Interviewer: The target is a biotin/lipoyl-containing protein from Lactococcus lactis, or possibly one domain of it.

Its sequence is: MNNWEFIERNVWEEIPSKFVANSVAVLYEKMKLPNYFVYLSRIVGIIHLEVPFKERYYCKGAPLFYIESLKIKNEMLMEGDGIVEDILVEDGQIVTFDTPILIVKIES

Our starting point is a 72-residue minibinder: GVSDLDDQDDAIEVFYELQSIVDAALDAKGGSPEEIKEALEEVLESLPNPELKELFKPQARRLFKILRELNQ

Computed backbone of the complex, before any changes:
Amino acid sequence: MNNWEFIERNVWEEIPSKFVANSVAVLYEKMKLPNYFVYLSRIVGIIHLEVPFKERYYCKGAPLFYIESLKIKNEMLMEGDGIVEDILVEDGQIVTFDTPILIVKIES
Amino acid sequence: GVSDLDDQDDAIEVFYELQSIVDAALDAKGGSPEEIKEALEEVLESLPNPELKELFKPQARRLFKILRELNQ
């Protein structure tokens, strides 16, 4: 399969998630409340929520969302065991620099 | 800076323009990874605000790297 055939078949499915980069696309910061963290966008793109329900338990490594930017899927994972406390964006929304996405509460 | 509300609206407009270039190149089945990179860079170099340019450069570089790797 040549490069353009692969791109054509994957334009509608986006580029594979193995290119997910935590620090380039998304910032993960500790909040003032103990065990609370926020995911913030570092790039401009279209948010895709993998997990539509807040307050649901997620294990470390569970996919939470990805930001589609220039056809690249920037997938973000749960950084520890815990819950999604709040969802601050809508699925399909455009996010920009420093847009808050999710608040999570991580088990200590 | 890009934290200004007007700057964020500008960033969204630039994003749509860059996304349109990528979509057109992929739909037309034309353009090497280098040609796509050059088209994106031409838009970025035309921006009056250098902070907007720096906002999108990592995304463009990552796309170029991926396309190059797929072309091997």

Where does it sit?

Designer: Mainly its first and third helices lie across the target's strands and loops, around Val44, Leu70, Ile72, Ile94 and Phe97, and reach the target's helical Trp4 and Ile7. All structures and binding outcomes here are computed, with none measured in a laboratory.

Interviewer: Each variant edits the best binder so far, the parent. Take Asp23Asn/Leu63Phe/Glu69Asp. Asp23 forms a salt bridge with target Lys71, Leu63 packs against target Ile72, and Glu69 grazes target Phe19. I claim this variant binds better. Agree?

Designer: Disagree; it is predicted to bind worse, with no reliable placement. Losing the salt bridge may matter, but the edits can't be separated.

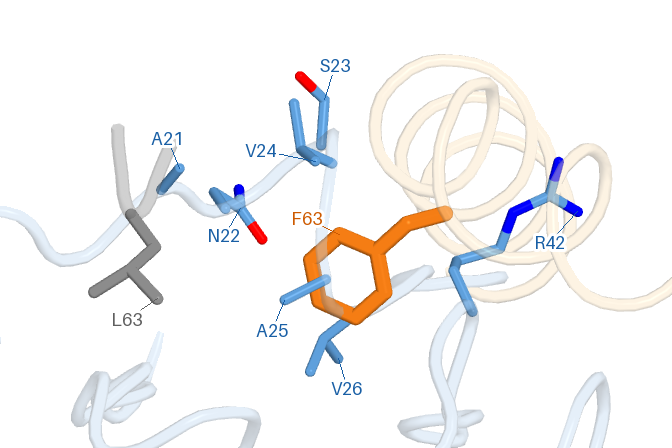
Leu63Phe near target Val24 and Arg42, with the old side chain gray, the new one orange and target residues blue. Throughout, dashed lines are the polar contacts of just the one model drawn; a bond that most other predictions lack is treated as absent in the text.

Interviewer: Does Gln8Arg/Glu51Gly damage the interface? Gln8 hydrogen-bonds to target Thr96 and the Phe97 backbone; Glu51 has no lasting contact.

Designer: No, it likely benefits binding, and becomes the parent. Arg8 gives up the Thr96 bond but keeps the backbone bond and lies against Phe97, plausibly because arginine suits aromatic rings. Gly51 makes no steady contact, though it could contribute indirectly.

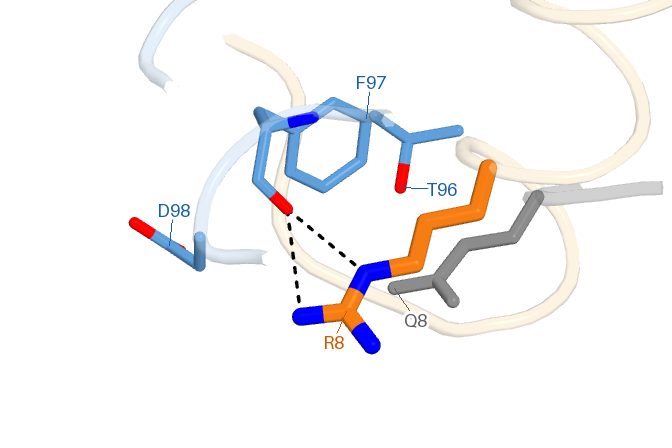
Gln8Arg beside target Thr96, Phe97 and Asp98.

Interviewer: Arg8Tyr/Ala25Val replaces that arginine and an alanine resting on target Trp4. Stronger or weaker?

Designer: Much weaker in the prediction, with no dependable pose. Tyrosine may not reproduce arginine's backbone bond, or valine may crowd Trp4.

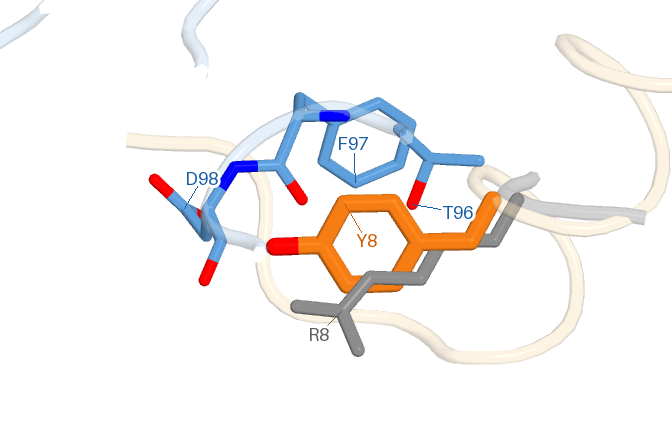
Arg8Tyr beside target Thr96, Phe97 and Asp98.

Interviewer: Does Asp23Tyr/Phe56Arg/Ile66Tyr compromise binding? Asp23 pairs with target Lys71, Phe56 covers target Val44, and Ile66 meets target Val11 and Ile72.

Designer: Yes, severely, as modelled, and the docking is uncertain. Removing a salt bridge, putting charge against valine and adding bulk could each hurt.

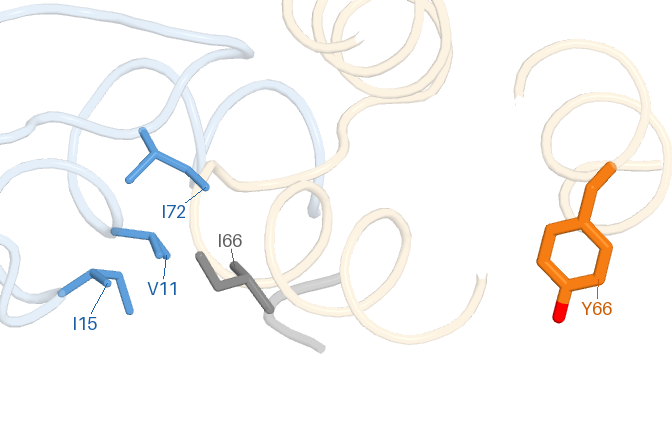
Ile66Tyr near target Val11, Ile15 and Ile72.

Interviewer: Gln19 hydrogen-bonds to the target's Leu70 backbone. Is Gln19Glu beneficial?

Designer: No, it is predicted to be inconsequential, so the parent stays. The similarly shaped glutamate keeps that bond and also packs against Leu70, while binder Phe15 reaches target Ser69. These additions evidently count for little.

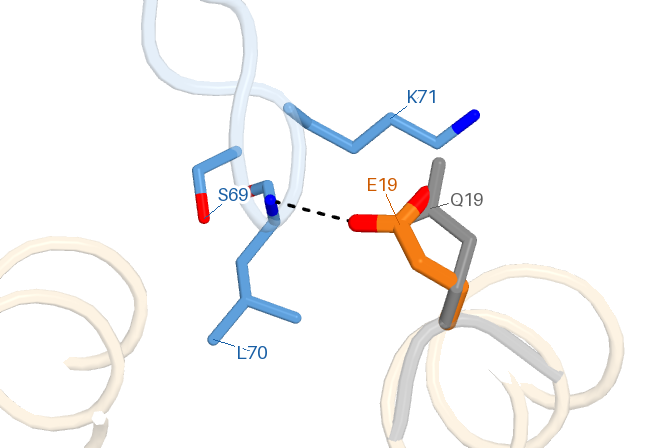
Gln19Glu beside target Ser69, Leu70 and Lys71.

Interviewer: What's the verdict on Leu55Val/Asn71Met? Leu55 contacts target Val44 and Phe97; Asn71 hydrogen-bonds to target Asn3.

Designer: Unfavourable, with weaker predicted binding. Val55 loses Phe97 and only brushes Val44. Met71 trades its bond for packing against target Trp4 and Ile7, and binder Arg8 gains target Thr96. Those gains may not repay the shortened leucine and lost bond.

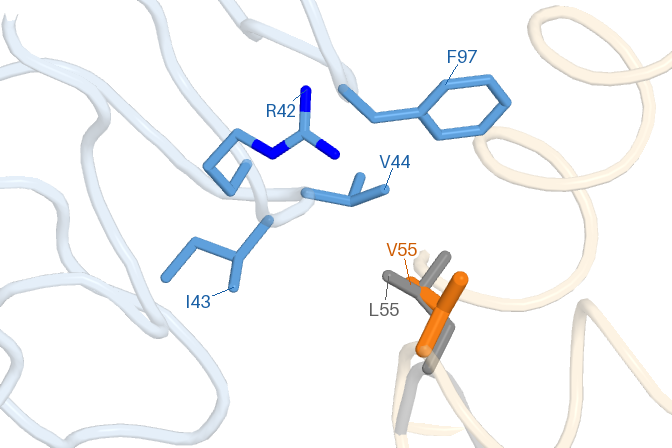
Leu55Val near target Val44 and Phe97.

Interviewer: In Ala11Val/Gln19Met/Lys29Tyr, Ala11 skims target Val44 and Phe97, Gln19 bonds to the target's Leu70 backbone, and Lys29 has no steady partner. Suppose I call this a better binder?

Designer: I disagree; it is predicted to be far worse, without a trustworthy pose. Methionine cannot replace that hydrogen bond, and valine may need more room than alanine leaves.

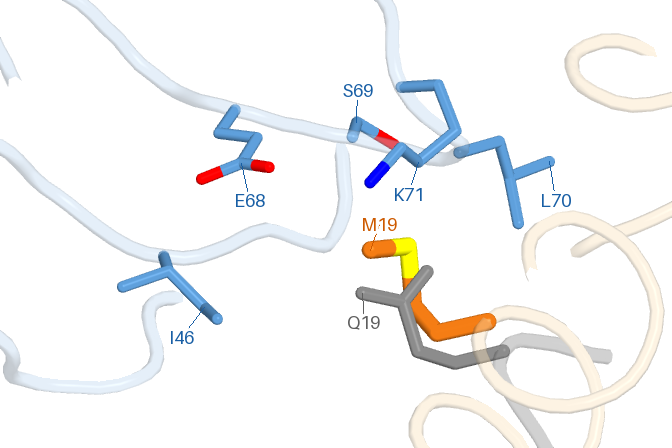
Gln19Met near target Ser69, Leu70 and Lys71.

Interviewer: Gln59 hydrogen-bonds to target Asn74 in this parent. Can you tell me whether Gln59Lys damages the interface?

Designer: Yes, binding likely suffers greatly from this edit alone, and no clear pose emerges. Glutamine's neutral amide both donates and accepts hydrogen bonds, whereas lysine only donates and brings a charge that is costly to bury.

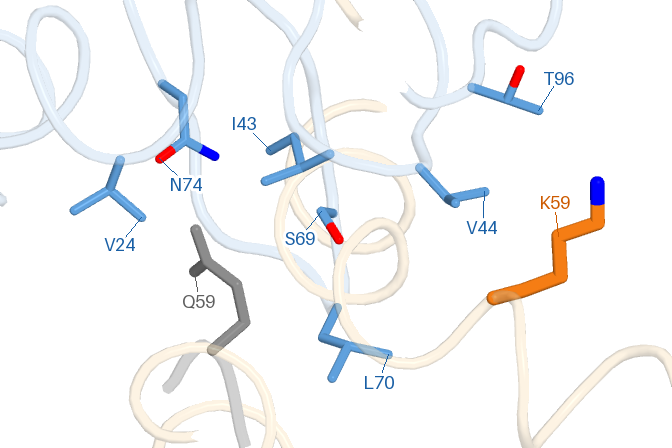
Gln59Lys near target Ile43, Leu70 and Asn74.

Interviewer: And Gln59Arg, replacing the same partner of Asn74: stronger or weaker?

Designer: Far weaker, by prediction, and again not reliably placed. The two results suggest that long, positive side chains fit poorly here.

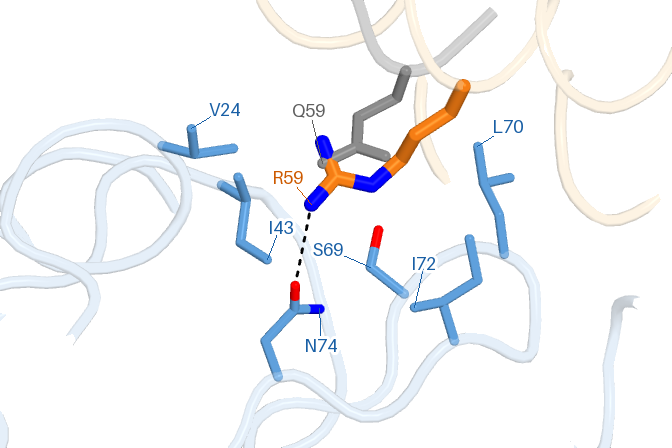
Gln59Arg near target Leu70, Ile72 and Asn74.

Interviewer: Does Ala60Asp/Leu70Lys compromise binding? Ala60 lightly touches target Leu70, while the binder's own Leu70 rests against target Phe6 and Ile7.

Designer: Yes, heavily, in the computation, which finds no convincing arrangement. Both edits put charge beside hydrophobic surface, probably shedding water without gaining a partner.

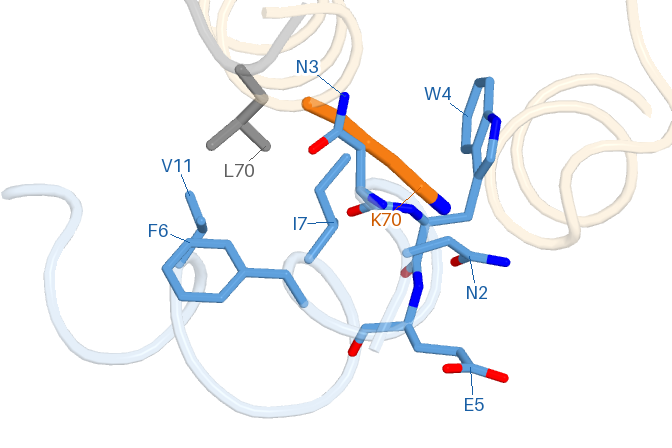
Binder Leu70Lys near target Phe6 and Ile7.

Interviewer: Ser3, in the binder's opening loop, just reaches target Phe97. Can Ser3Leu be regarded as beneficial?

Designer: Yes, it is predicted to help, and is carried forward. Leu3 packs against Phe97, likely covering the ring better than small, polar serine. Binder Arg8 gains target Thr96 and binder Phe15 gains target Ser69, while binder Val2 and Ile12 leave Phe97 and Thr96 respectively.

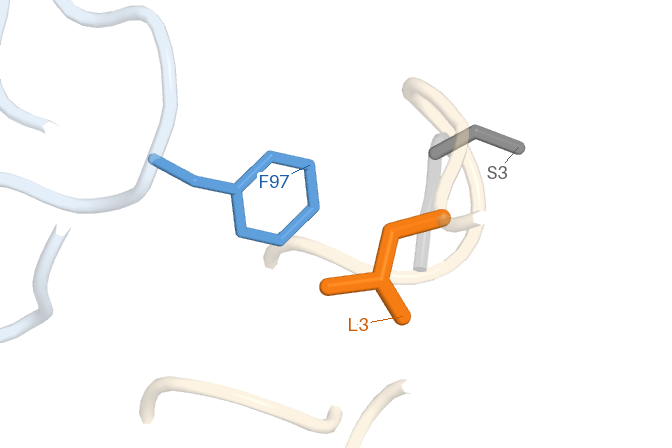
Ser3Leu beside target Phe97.

Interviewer: Your verdict on Asp4Leu/Arg8Tyr? Asp4 grazes target Phe97. Arg8 now lies against target Thr96 and Phe97 and bonds to the target backbone at Phe97 and Asp98.

Designer: Very unfavourable for predicted binding, with no settled pose. Both variants containing Tyr8 fare badly, which points to arginine's backbone bonds, although neither isolates the edit.

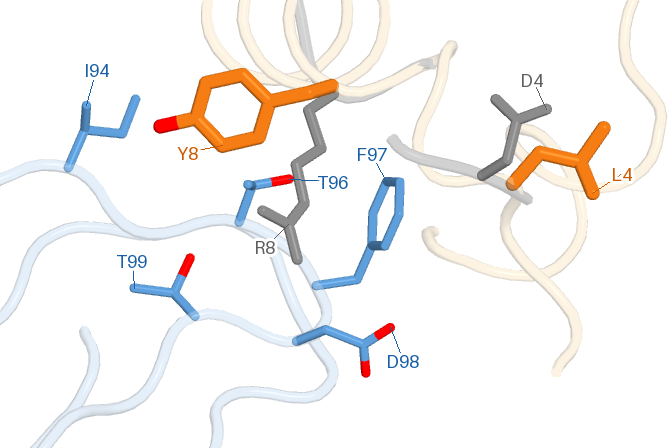
Arg8Tyr and Asp4Leu near target Thr96, Phe97 and Asp98.

Interviewer: In Val2Pro/Gln19Glu/Phe64Ile, only Gln19 has a steady contact, its bond to the target's Leu70 backbone. I claim it beats the parent. Agree?

Designer: Agree, it is predicted to bind better and becomes the parent. Glu19 keeps the bond and adds packing on Leu70, while Pro2 and Ile64 stay clear of the target. Since Gln19Glu alone was neutral earlier, the contacts don't explain the gain.

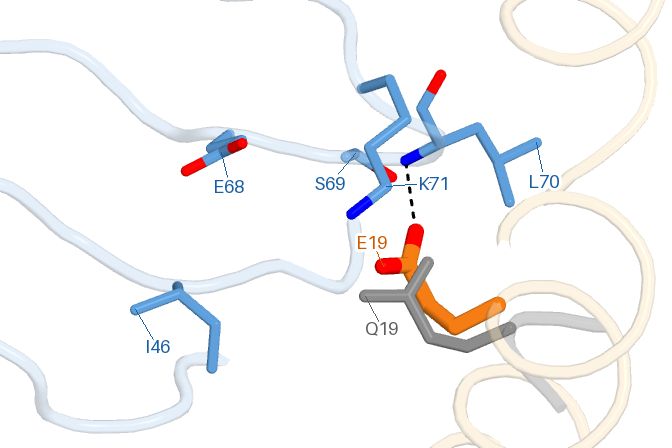
Gln19Glu near target Glu68, Leu70 and Lys71.

Interviewer: Does Leu52Thr/Pro58His/Gln59Met harm the interface? Leu52 and Pro58 lack stable contacts; Gln59 bonds to target Asn74.

Designer: Yes, binding likely suffers badly, and the placement is unreliable. Methionine is uncharged, so losing glutamine's amide may matter in itself, though the other edits cloud that inference.

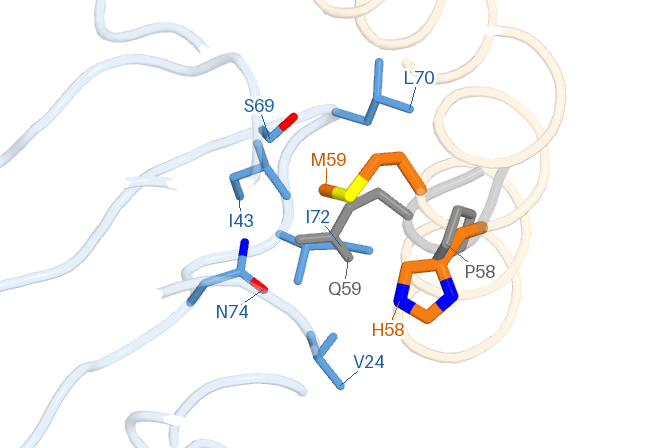
Gln59Met and Pro58His near target Val24, Ile72 and Asn74.

Interviewer: Is Leu3Val/Phe15Tyr/Gln59Met stronger or weaker? Leu3 covers target Phe97; Phe15 sits against target Val44, Gly45, Ile46, Ser69 and Ile94; Gln59 holds target Asn74.

Designer: Much weaker as modelled, and the binder shifts. Val3 retains Phe97, but Tyr15 exchanges Ile46 and Ile94 for target Leu70. Met59 loses Asn74 and only skims its target neighbours. Binder Glu19 loses its hold on target Leu70, while binder Leu67 gains target Trp4. The lost hydrogen bonds or the added hydroxyl could be responsible.

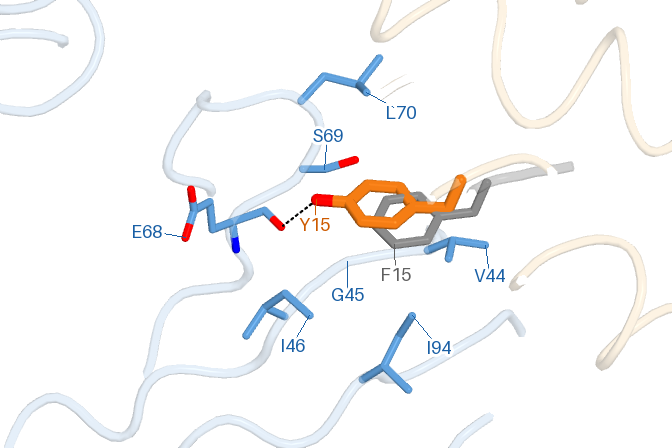
Phe15Tyr near target Val44, Gly45, Ile46 and Ile94.

Interviewer: Does Asp7Glu/Phe15Trp/Glu19Gln compromise binding? Asp7 rests on target Phe97, Phe15 has those same partners, and Glu19 bonds to and packs against target Leu70.

Designer: Yes, the predicted loss is large. Trp15 gains hydrogen bonds to target Ser69 and the Val44 backbone but loses Ile94. Glu7 hardly reaches Phe97, and Gln19 preserves the Leu70 contacts. Both larger rings at position 15 lose Ile94, hinting that hydrophobic fit outweighs extra bonds.

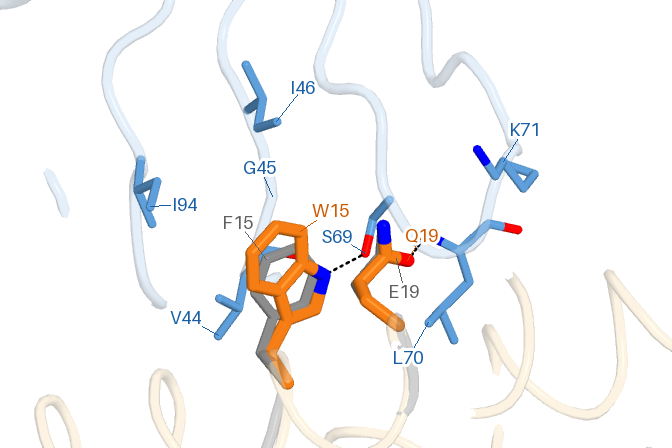
Phe15Trp and Glu19Gln near target Val44, Ser69, Leu70 and Ile94.

Interviewer: Is Asp7Met/Ala60Phe/Leu70Phe beneficial? Asp7 contacts target Phe97, Ala60 brushes target Leu70, and binder Leu70 now has no steady partner.

Designer: No, it is predicted to be highly detrimental. Met7 leaves Phe97, Phe60 presses against target Leu70, and Phe70 finds no partner. The pose moves, bringing binder Gln59 onto target Ile43. Perhaps the bulk at position 60 displaces the helix.

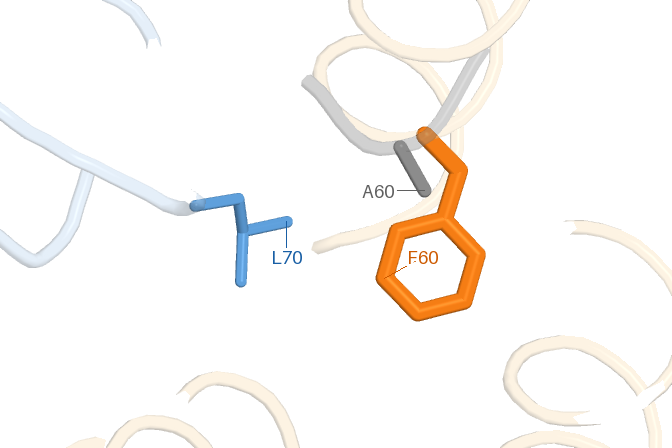
Ala60Phe beside target Leu70.

Interviewer: What's the verdict on Leu3Glu/Leu26Val/Leu67Glu? Leu3 meets target Phe97, Leu26 meets target Lys71, and Leu67 has no persistent contact.

Designer: Unfavourable, with far weaker predicted binding and no credible pose. Glutamate probably suits Phe97 poorly, valine shortens the reach to Lys71, and Glu67 might unsettle the binder's fold.

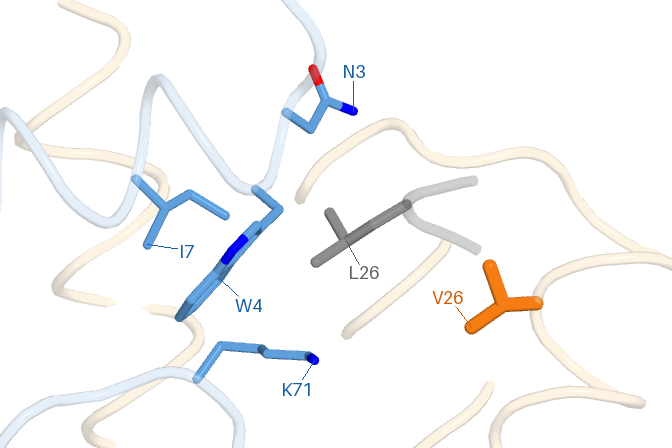
Leu26Val near target Trp4, Ile7 and Lys71.

Interviewer: In Pro58His/Leu63Phe/Ile66Asn, Pro58 has no steady partner, Leu63 grazes target Leu70 and Ile72, and Ile66 packs against target Ile72. I claim this binds better. Agree?

Designer: Agree, it is predicted to bind better and is kept. The binder shifts, with His58 against target Val24, Phe63 against target Trp12 and Lys71, and Asn66 against Trp12. Binder Val22 gains target Leu70, and binder Gln59 gains target Leu70 and Ile72. His58 and Phe63 each appeared in poorer variants, so their value may depend on accompanying edits.

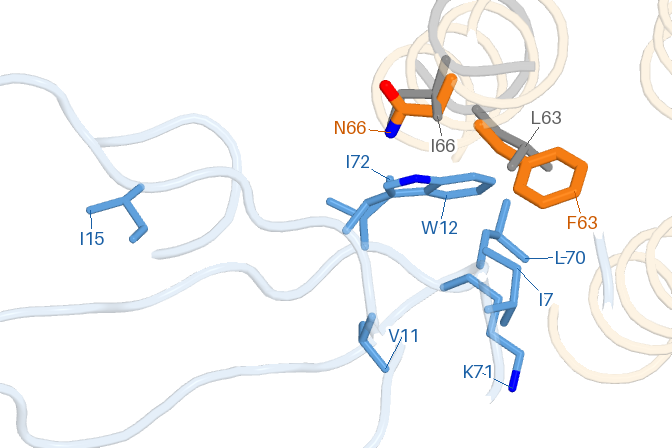
Leu63Phe and Ile66Asn near target Trp12, Lys71 and Ile72.

Interviewer: Which design is best overall?

Designer: That one, carrying Val2Pro/Ser3Leu/Gln8Arg/Gln19Glu/Glu51Gly/Pro58His/Leu63Phe/Phe64Ile/Ile66Asn. It is predicted to bind far better than the start, with a confidently modelled interface.

Its sequence is: GPLDLDDRDDAIEVFYELESIVDAALDAKGGSPEEIKEALEEVLESLPNPGLKELFKHQARRFIKNLRELNQ

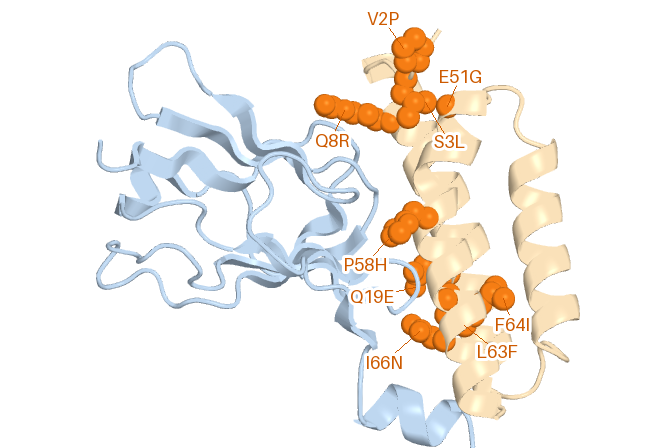
The final complex, with the target pale blue, the binder pale orange and side chains that differ from the start as orange spheres.

Interviewer: So what does this target want from a binder?

Designer: The predictions favor surrounding target Phe97 with leucines at binder positions 3 and 55, short Asp7 and Ala11, and arginine at 8. They favor phenylalanine at 15 over target Val44, Gly45 and Ile94, with binder Phe56 also covering Val44. Polar anchors appear important: glutamine or glutamate at 19 for the target's Leu70 backbone, and glutamine at 59 for target Asn74. In the final pose, binder Phe63 and Asn66 meet target Trp12, and binder Arg62 forms a salt bridge with target Glu14.

They most clearly disfavor lysine or arginine at 59. From combined edits, and so less certainly, they also disfavor methionine at 19 or 59, tyrosine at 8, larger rings at 15, bulk at 60, and charges placed against hydrophobic patches.